# Side-chain requirements for a minibinder against a prolyl isomerase

The binding site on this peptidyl-prolyl cis-trans isomerase, from the Terrabacteria group, poses a mixed chemical problem. Aromatic and aliphatic side chains lie among charged residues and exposed loop backbone, so a binder must cover nonpolar surface while satisfying the polar groups it shields from water. All structures and effects on binding described here are computed, not measured.

Target sequence: MIILSIKNLGDITIELDYKNAPNTCANFVDLVNKGFYNGLTFHRIIKGFMIQGGDPEGTGVGGPDYGIKGEFRSNGVKNMLSHQRGVISMARAQDPDSAGSQFFICDKNDEFLDGNYAAFGRVVKGMDVVDQIASMPKGRNDKPLAPIIIEKAVAQNEPEPHPVVIR

Starting minibinder, 78 residues: RAITEAEIEDLKRQVVERMEAKGYTAKGEPGEPEASPDGSDLVYVFLFTHRDTPRITQPFIFNMRLEDGKAYVNISPI

Co-folded model of the target and the binder:
């Protein structure tokens, strides 16, 4: 399980899907174990779609200075996890292998993403926290007016990660 | 004030034209927008495919806003 503790809001508990996105899960656990997400934010929120975070710069263009292979069907990887409400998936640029650290959580069913984004887990507890985040006041480019901070990210009972990265 | 239907359609057309000039083809209609209470800020999701990666469909976020009485649009991927 991954637990994201959101400052002043509560915990989001995520179950990872290693069957559908093994390397994406390994990369996420590796970043969690390194404390990479601690103090980062949800910098883009779109109610009725998703909440997006995990950018060390908080701008939408930051990441860990590497990418990972996009684990989705149109990029040659069998991933059958559908983007239902509560599914976590990797944000990316136009390059299918450009995901690094940024992720989003679907607050509604977003099946139009299926086969083109690397869904890698689901929220099993704390969807009320996800919905609270999605409903917060925002300004230009869907950026929250006040920072929505991941106070702490922890991995519990996850195997030691060995992600393959693209430098 | 609210962004008018005419302003919305003009911005959509302009953005689709800019995306097509970059090698994209529109693949899906926008859903219902998220709107601010006064209708001065809208967000749409549009699906595109680039000619260099024809098997990959990507959503783009269209943020439309009024500033000084004029409607603007910003485009970004997920």
């Amino acid at each position: 399980m991954i637990i994201l503790s959101i400052k002043n809001l509560g915990d989001i508990t995520i179950e990872l899907d290693y069957k559908n996105a093994p390397n994406t899960c390994a990369n996420f656990v590796d970043l969690v174990n390194k404390g990479f997400y601690n103090g980062l934010t949800f910098h883009r929120i779109i109610k009725g779609f998703m909440i997006q975070g995990g950018d060390p710069e908080g701008t939408g263009v930051g990441g860990p200075d590497y990418g990972i292979k996009g684990e989705f069907r149109s990029n040659g990887v069998k991933n059958m996890l559908s983007h239902q409400r509560g599914v976590i998936s990797m944000a990316r640029a136009q390059d299918p292998d450009s995901a690094g650290s940024q992720f989003f959580i679907c607050d509604k069913n977003d099946e139009f993403l299926d086969g083109n984004y690397a869904a890698f887990g689901r929220v099993v507890k704390g969807m009320d926290v996800v919905d609270q985040i999605a409903s917060m006041p925002k300004g230009r480019n869907d950026k929250p007016l006040a920072p929505i901070i991941i106070e702490k990210a922890v991995a519990q009972n996850e195997p030691e990660p060995h992600p393959v990265v693209i430098r | 004030r609210a962004i008018t239907e005419a302003e919305i359609e003009d911005l959509k057309r302009q953005v689709v034209e800019r995306m097509e000039a970059k090698g994209y083809t529109a693949k899906g209609e926008p859903g219902e927008p998220e709107a601010s209470p006064d209708g001065s800020d809208l967000v749409y999701v549009f699906l595109f495919t680039h000619r260099d990666t024809p098997r990959i469909t990507q959503p783009f976020i269209f943020n439309m806003r009024l500033e000084d009485g004029k409607a603007y649009v910003n485009i970004s991927p997920i």

Each step mutates the binder and is compared with the parent, the best design up to that point. Mutations are carried forward only where stated.

## The central strands and the C-terminal pocket

The first step combines Val43Lys and Gln58Ile. In the parent, Val43 rests against target Ile46, and Gln58 hydrogen-bonds to target Tyr117 and the backbone of target Ala93. Predicted affinity is far lower. No reliable bound arrangement emerges, so contacts cannot show which mutation is responsible.

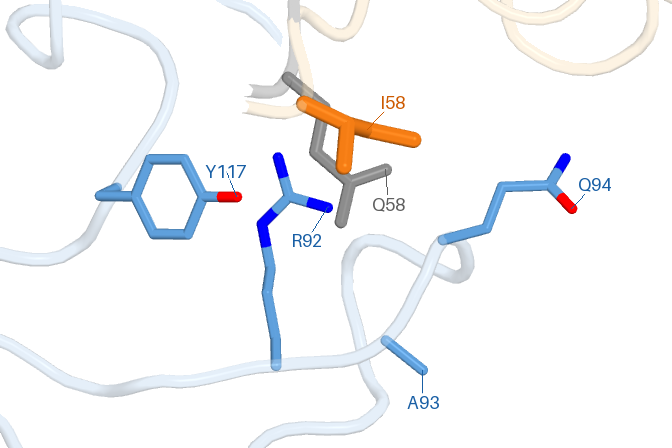
Gln58Ile, with the old side chain in gray, the new in orange, and target Arg92, Ala93, Gln94 and Tyr117 in blue. Only one of the repeated predictions is pictured each time, with dashes for its possible hydrogen bonds; only those that persist from model to model count as bonds in the text.

Arg65His and Ile78Leu follow. Arg65, on strand 3, lies against the like-charged target Arg140, while the terminal Ile78 occupies a pocket lined by target Phe49, Phe104 and Tyr117. The variant is predicted to bind more tightly and becomes the parent. His65 still touches target Arg140. Leu78 exchanges target Phe49 for Met50 and Leu113, keeping a backbone hydrogen bond to target Arg92. Reduced repulsion, a better pocket fit or both may contribute.

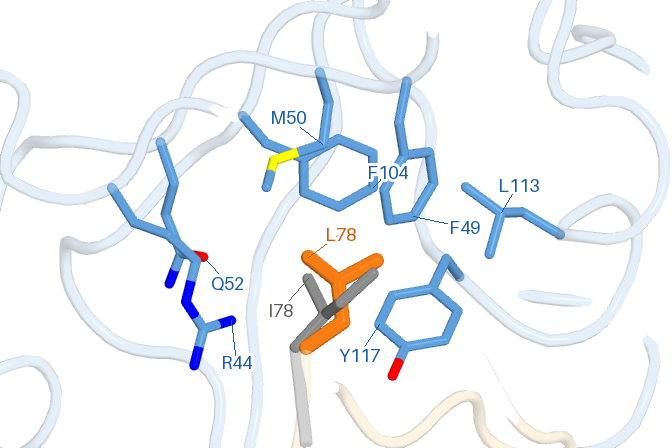
Ile78Leu with target Phe49, Met50, Phe104, Leu113 and Tyr117.

Leu78Trp replaces that pocket leucine with an indole side chain. The mutation is predicted to be strongly deleterious. Tryptophan reaches target Phe49 and hydrogen-bonds to target Gln52, but the backbone bond to target Arg92 disappears, as do binder contacts with target Gln94 and Pro96. The large ring probably fits only by displacing the surrounding backbone.

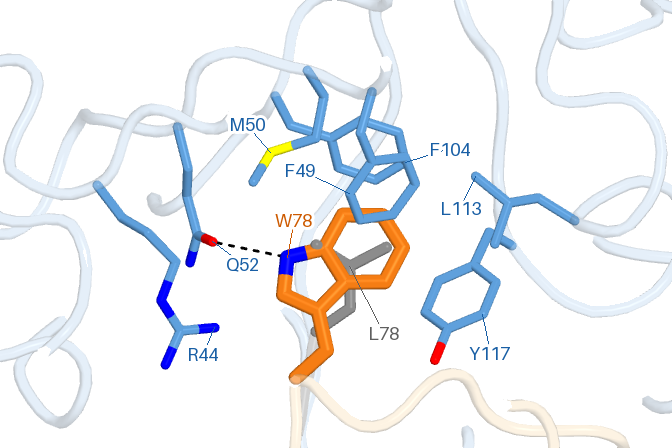
Leu78Trp with target Phe49, Met50, Gln52 and Phe104.

Leu78Tyr puts a phenol in place of the same leucine, and predicted affinity is much lower. Tyrosine touches target Phe49 but loses target Leu113 and the backbone bond to Arg92, again suggesting a ring too bulky to seat well.

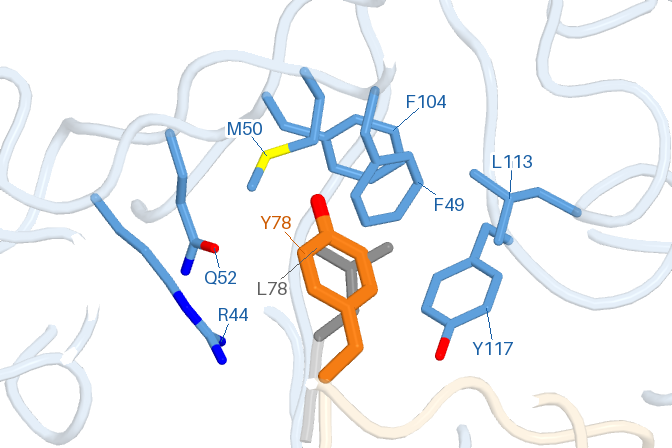
Leu78Tyr with target Phe49, Phe104, Leu113 and Tyr117.

## The polar edge at target Arg44

Ser76Trp alters a strand 4 residue that hydrogen-bonds to target Arg44. This variant is predicted to bind more weakly. The indole lies against the arginine without that bond, and packing apparently does not make up for the lost polar partner.

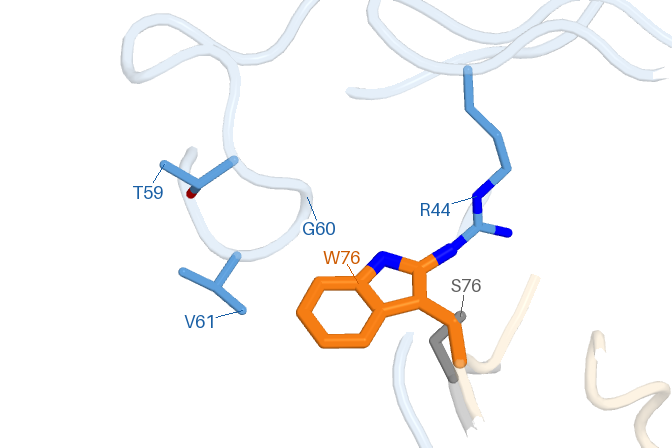
Ser76Trp with target Arg44, Thr59, Gly60 and Val61.

The next step pairs Asn63His with Pro77Glu. Asn63 touches target Asn141 and hydrogen-bonds to target Asp142, while the Pro77 backbone bonds to target Arg44. Together they are predicted to destabilize the complex severely. Both hydrogen bonds survive, yet binder Gln58 loses its contacts with target Arg92, Ala93 and Tyr117. A larger residue at 63, or the loss of proline's rigidity, may shift the binder as a whole.

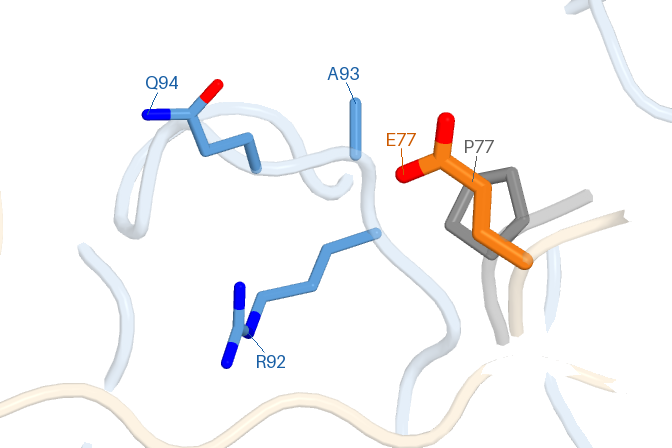
Pro77Glu, shown with target Arg92, Ala93 and Gln94.

## The approach to strand 3 and the adjoining pocket

Pro59Ala changes a strand 3 residue that sits against target Leu113 and Tyr117. It is predicted to be beneficial and is carried forward. Ala59 retains contact with target Tyr117 and adds a backbone hydrogen bond to it, although binder Gln58 loses its own. The backbone of binder Thr57 also gains a bond to target Arg92. Proline lacks an amide hydrogen, so restoring one plausibly lets this strand engage the target more fully.

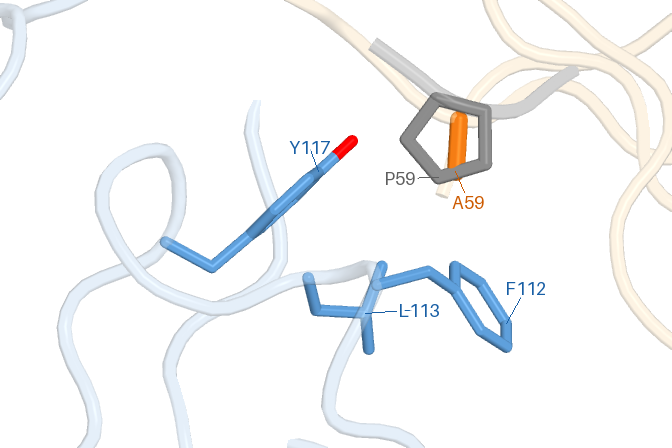
Pro59Ala with target Phe112, Leu113 and Tyr117.

Ile56Asp and Leu78Phe alter both the pocket leucine and a loop residue nestled among target Phe72, Ser74, Asn75 and Pro96. Predicted affinity is lower. Asp56 trades that packing for a salt bridge to target Arg92, and binder contacts with target Gln94 are lost. Phe78 keeps its backbone bond and adds target Phe49 and Gln52. Lost loop packing is a plausible cost, though the ring may share responsibility.

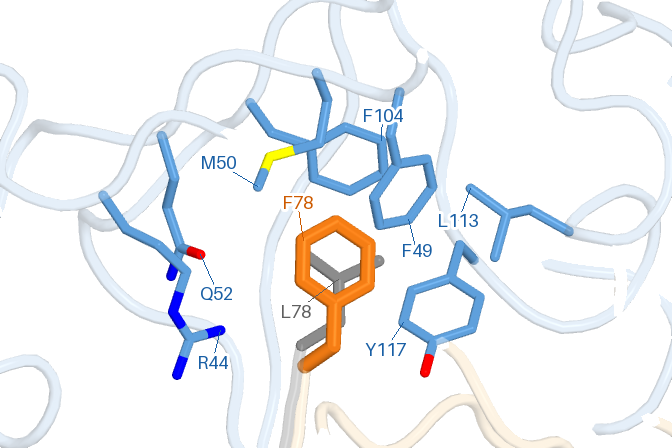
Leu78Phe with target Phe49, Met50, Gln52 and Phe104.

Ile56Thr and Leu78Gln place neutral polar groups at the same loop and pocket contacts. The pair is predicted to bind far more weakly. The model finds no dependable placement for the binder, so the expense of burying polar groups on nonpolar surface remains a conjecture.

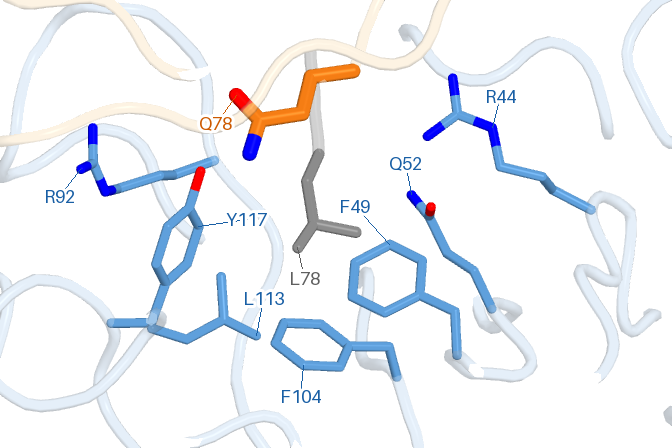
Leu78Gln, laid onto the parent's pose, with target Phe49, Gln52, Arg92 and Phe104.

Thr57Val removes the hydroxyl from a loop residue whose backbone bonds to target Arg92 and Asn116. The change is predicted to be neutral. Valine keeps both bonds and leans on target Asn116, consistent with a position that acts mainly through its backbone.

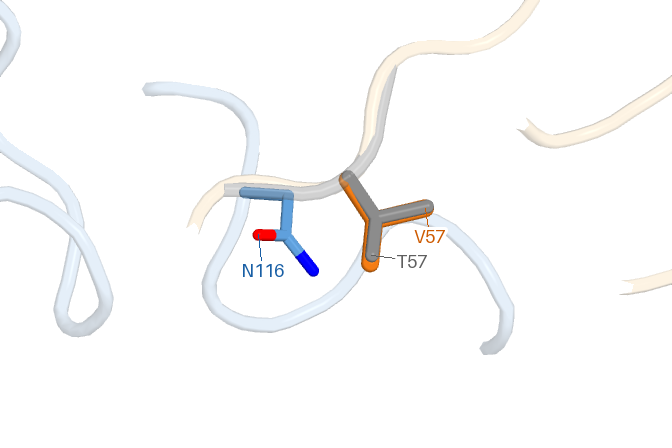
Thr57Val with target Asn116.

## The flanks of the interface

Val43Asn introduces an amide where strand 2 meets target Ile46. Predicted affinity is essentially unchanged. Asparagine preserves that contact and hydrogen-bonds to target Asp142, but binder strand 3 loses some packing against target Arg44, Arg92 and Asn141, which may offset the gain.

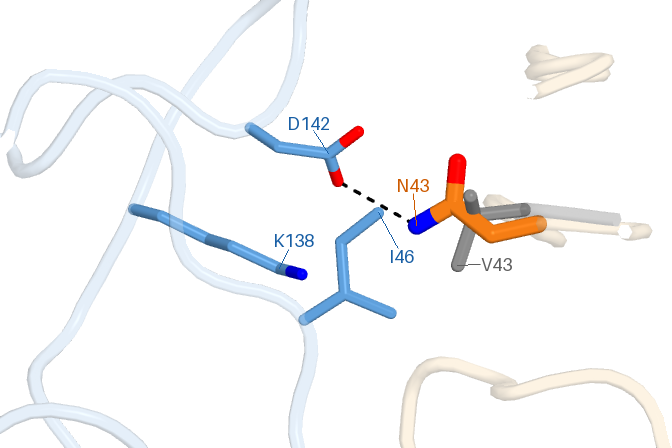
Val43Asn with target Ile46, Lys138 and Asp142.

His65Tyr replaces a histidine that, in the current parent, both touches and hydrogen-bonds to target Arg140. The variant is predicted to bind about as tightly. Tyrosine keeps only the packing, suggesting that this hydrogen bond contributes little.

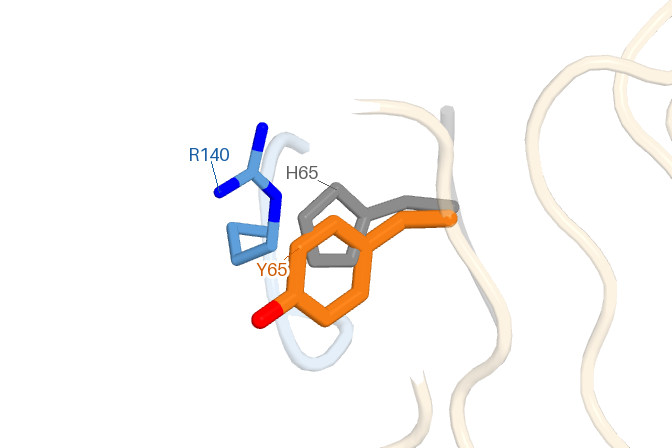
His65Tyr with target Arg140.

Pro30Leu comes with Glu67Gln. The loop residue Pro30 contacts target Phe112, whereas Glu67 has no persistent partner in this parent. The predicted effect is neutral. Leu30 covers the same ring, Gln67 only grazes target Arg140, and binder His65 loses its bond to that arginine. These positions appear tolerant of such changes.

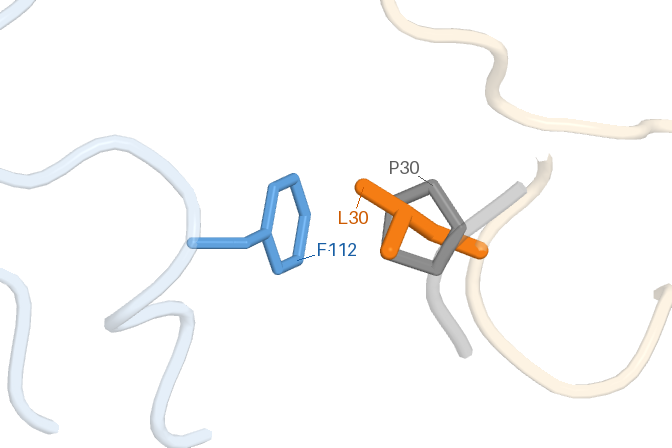
Pro30Leu with target Phe112.

Ile56Val shortens the loop side chain lying against target Phe72, Ser74, Asn75 and Pro96, while Met64Phe changes a strand 3 residue without lasting target contact. Predicted affinity stays about level. Valine holds all those partners except target Asn75, so a smaller hydrophobe seems sufficient.

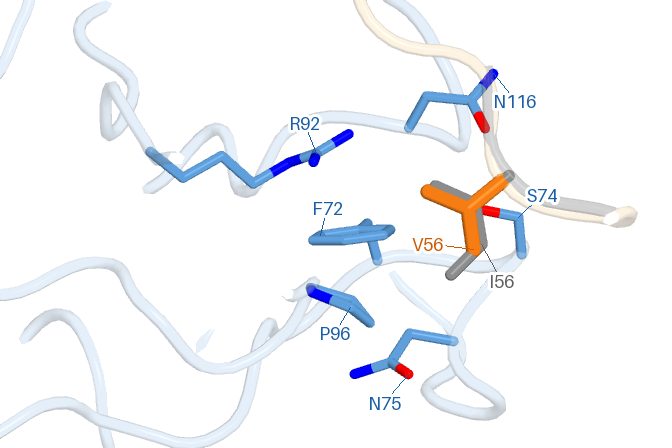
Ile56Val with target Phe72, Ser74, Asn75 and Pro96.

Val43Thr, beside target Ile46, is combined with Phe62Ala, at a strand 3 position that does not consistently touch the target. The pair is predicted to stabilize the complex, and both mutations enter the parent. Thr43 keeps target Ile46 while touching and hydrogen-bonding to target Asp142; Ala62 gains no partner. Asparagine bonded to the same aspartate without benefit, so that bond alone is an unlikely explanation. Threonine's valine-like shape may matter, or Ala62 may act indirectly through the fold.

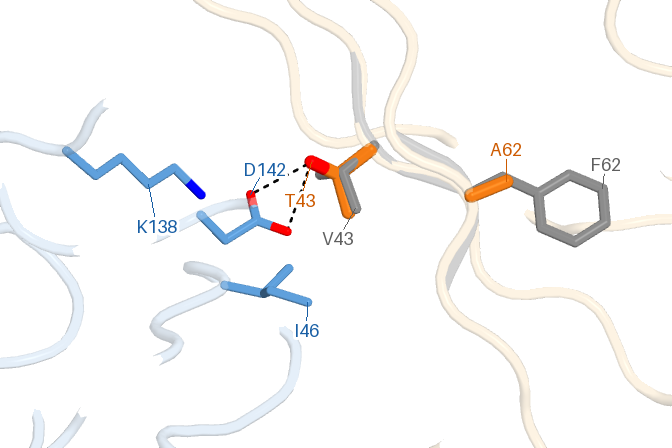
Val43Thr and Phe62Ala, shown with target Ile46, Lys138 and Asp142.

## The sheet face and the pocket

Gln58Tyr replaces a residue that now lies along target Arg92 and bonds to the backbone of target Arg92 and Ala93. It is predicted to be neutral. Tyrosine contacts target Arg92 and Gln94 and bonds to the latter's backbone, while binder Thr53 and Leu78 lose their hydrogen bonds to this target loop. Gains and losses seem to balance.

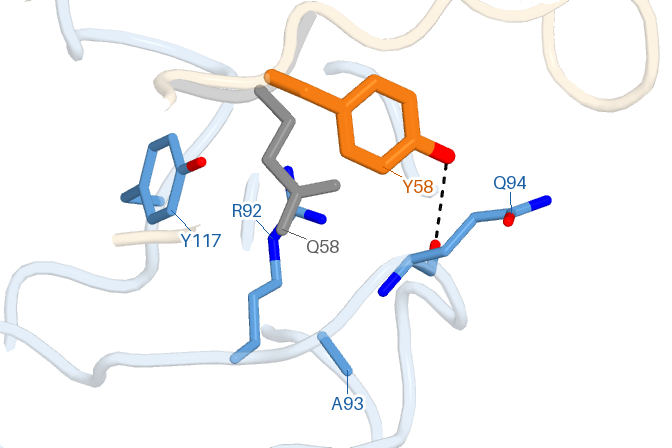
Gln58Tyr with target Arg92, Ala93, Gln94 and Tyr117.

Val45Ile enlarges a strand 2 side chain facing target Phe49 and Phe112. Little changes in predicted affinity. Isoleucine meets the same rings, and its extra carbon apparently finds nothing useful to bury.

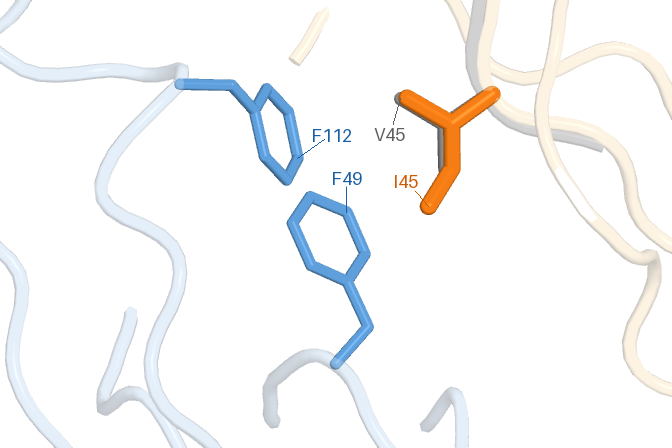
Val45Ile with target Phe49 and Phe112.

Ala59Val adds bulk against target Tyr117, while Leu78Gly removes the side chain that contacts target Met50, Phe104, Leu113 and Tyr117. The variant is predicted to bind much more weakly. Val59 preserves alanine's contacts, but Gly78 merely brushes the site and loses the backbone bond to target Arg92. The emptied pocket is the likelier cause, although neither mutation is tested alone.

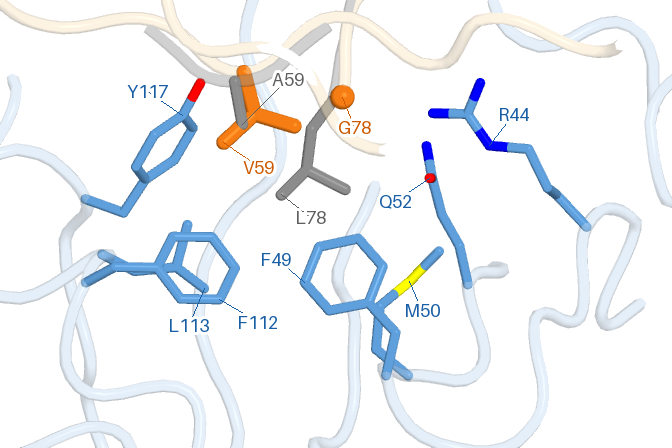
Leu78Gly and Ala59Val with target Met50, Phe112, Leu113 and Tyr117.

## The interface as a whole

The best design overall carries Val43Thr, Pro59Ala, Phe62Ala, Arg65His and Ile78Leu. It is predicted to bind far more tightly than the starting design, and its interface is modelled with confidence.

Its sequence: RAITEAEIEDLKRQVVERMEAKGYTAKGEPGEPEASPDGSDLTYVFLFTHRDTPRITQAFIANMHLEDGKAYVNISPL

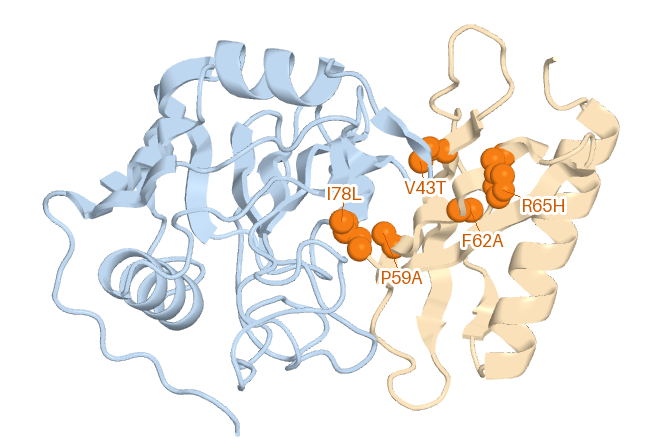
The whole final complex, with the target pale blue, the binder pale orange and side chains that differ from the start as orange spheres.

The predictions favor a medium-sized aliphatic residue at binder position 78, filling the pocket of target Met50, Phe104, Leu113 and Tyr117 while its backbone bonds to target Arg92. Around it, the favored designs keep modest hydrophobes at binder positions 45 and 56, and alanine at 59, whose backbone can bond to target Tyr117. On the polar side, they place binder Ser76 and Pro77 at target Arg44, binder Thr43 and Asn63 at target Asp142, and histidine or tyrosine at binder position 65 beside target Arg140. Several of these preferences rest on paired mutations.

The predictions disfavor tryptophan or tyrosine at binder position 78, tryptophan at 76 and proline at 59. Less certainly, they argue against a polar residue or glycine in the pocket, polar replacements at binder position 56, and the pairs Val43Lys with Gln58Ile and Asn63His with Pro77Glu. Overall, they favor side chains that fit their own site while leaving the binder seated against the target loop from Arg92 to Pro96.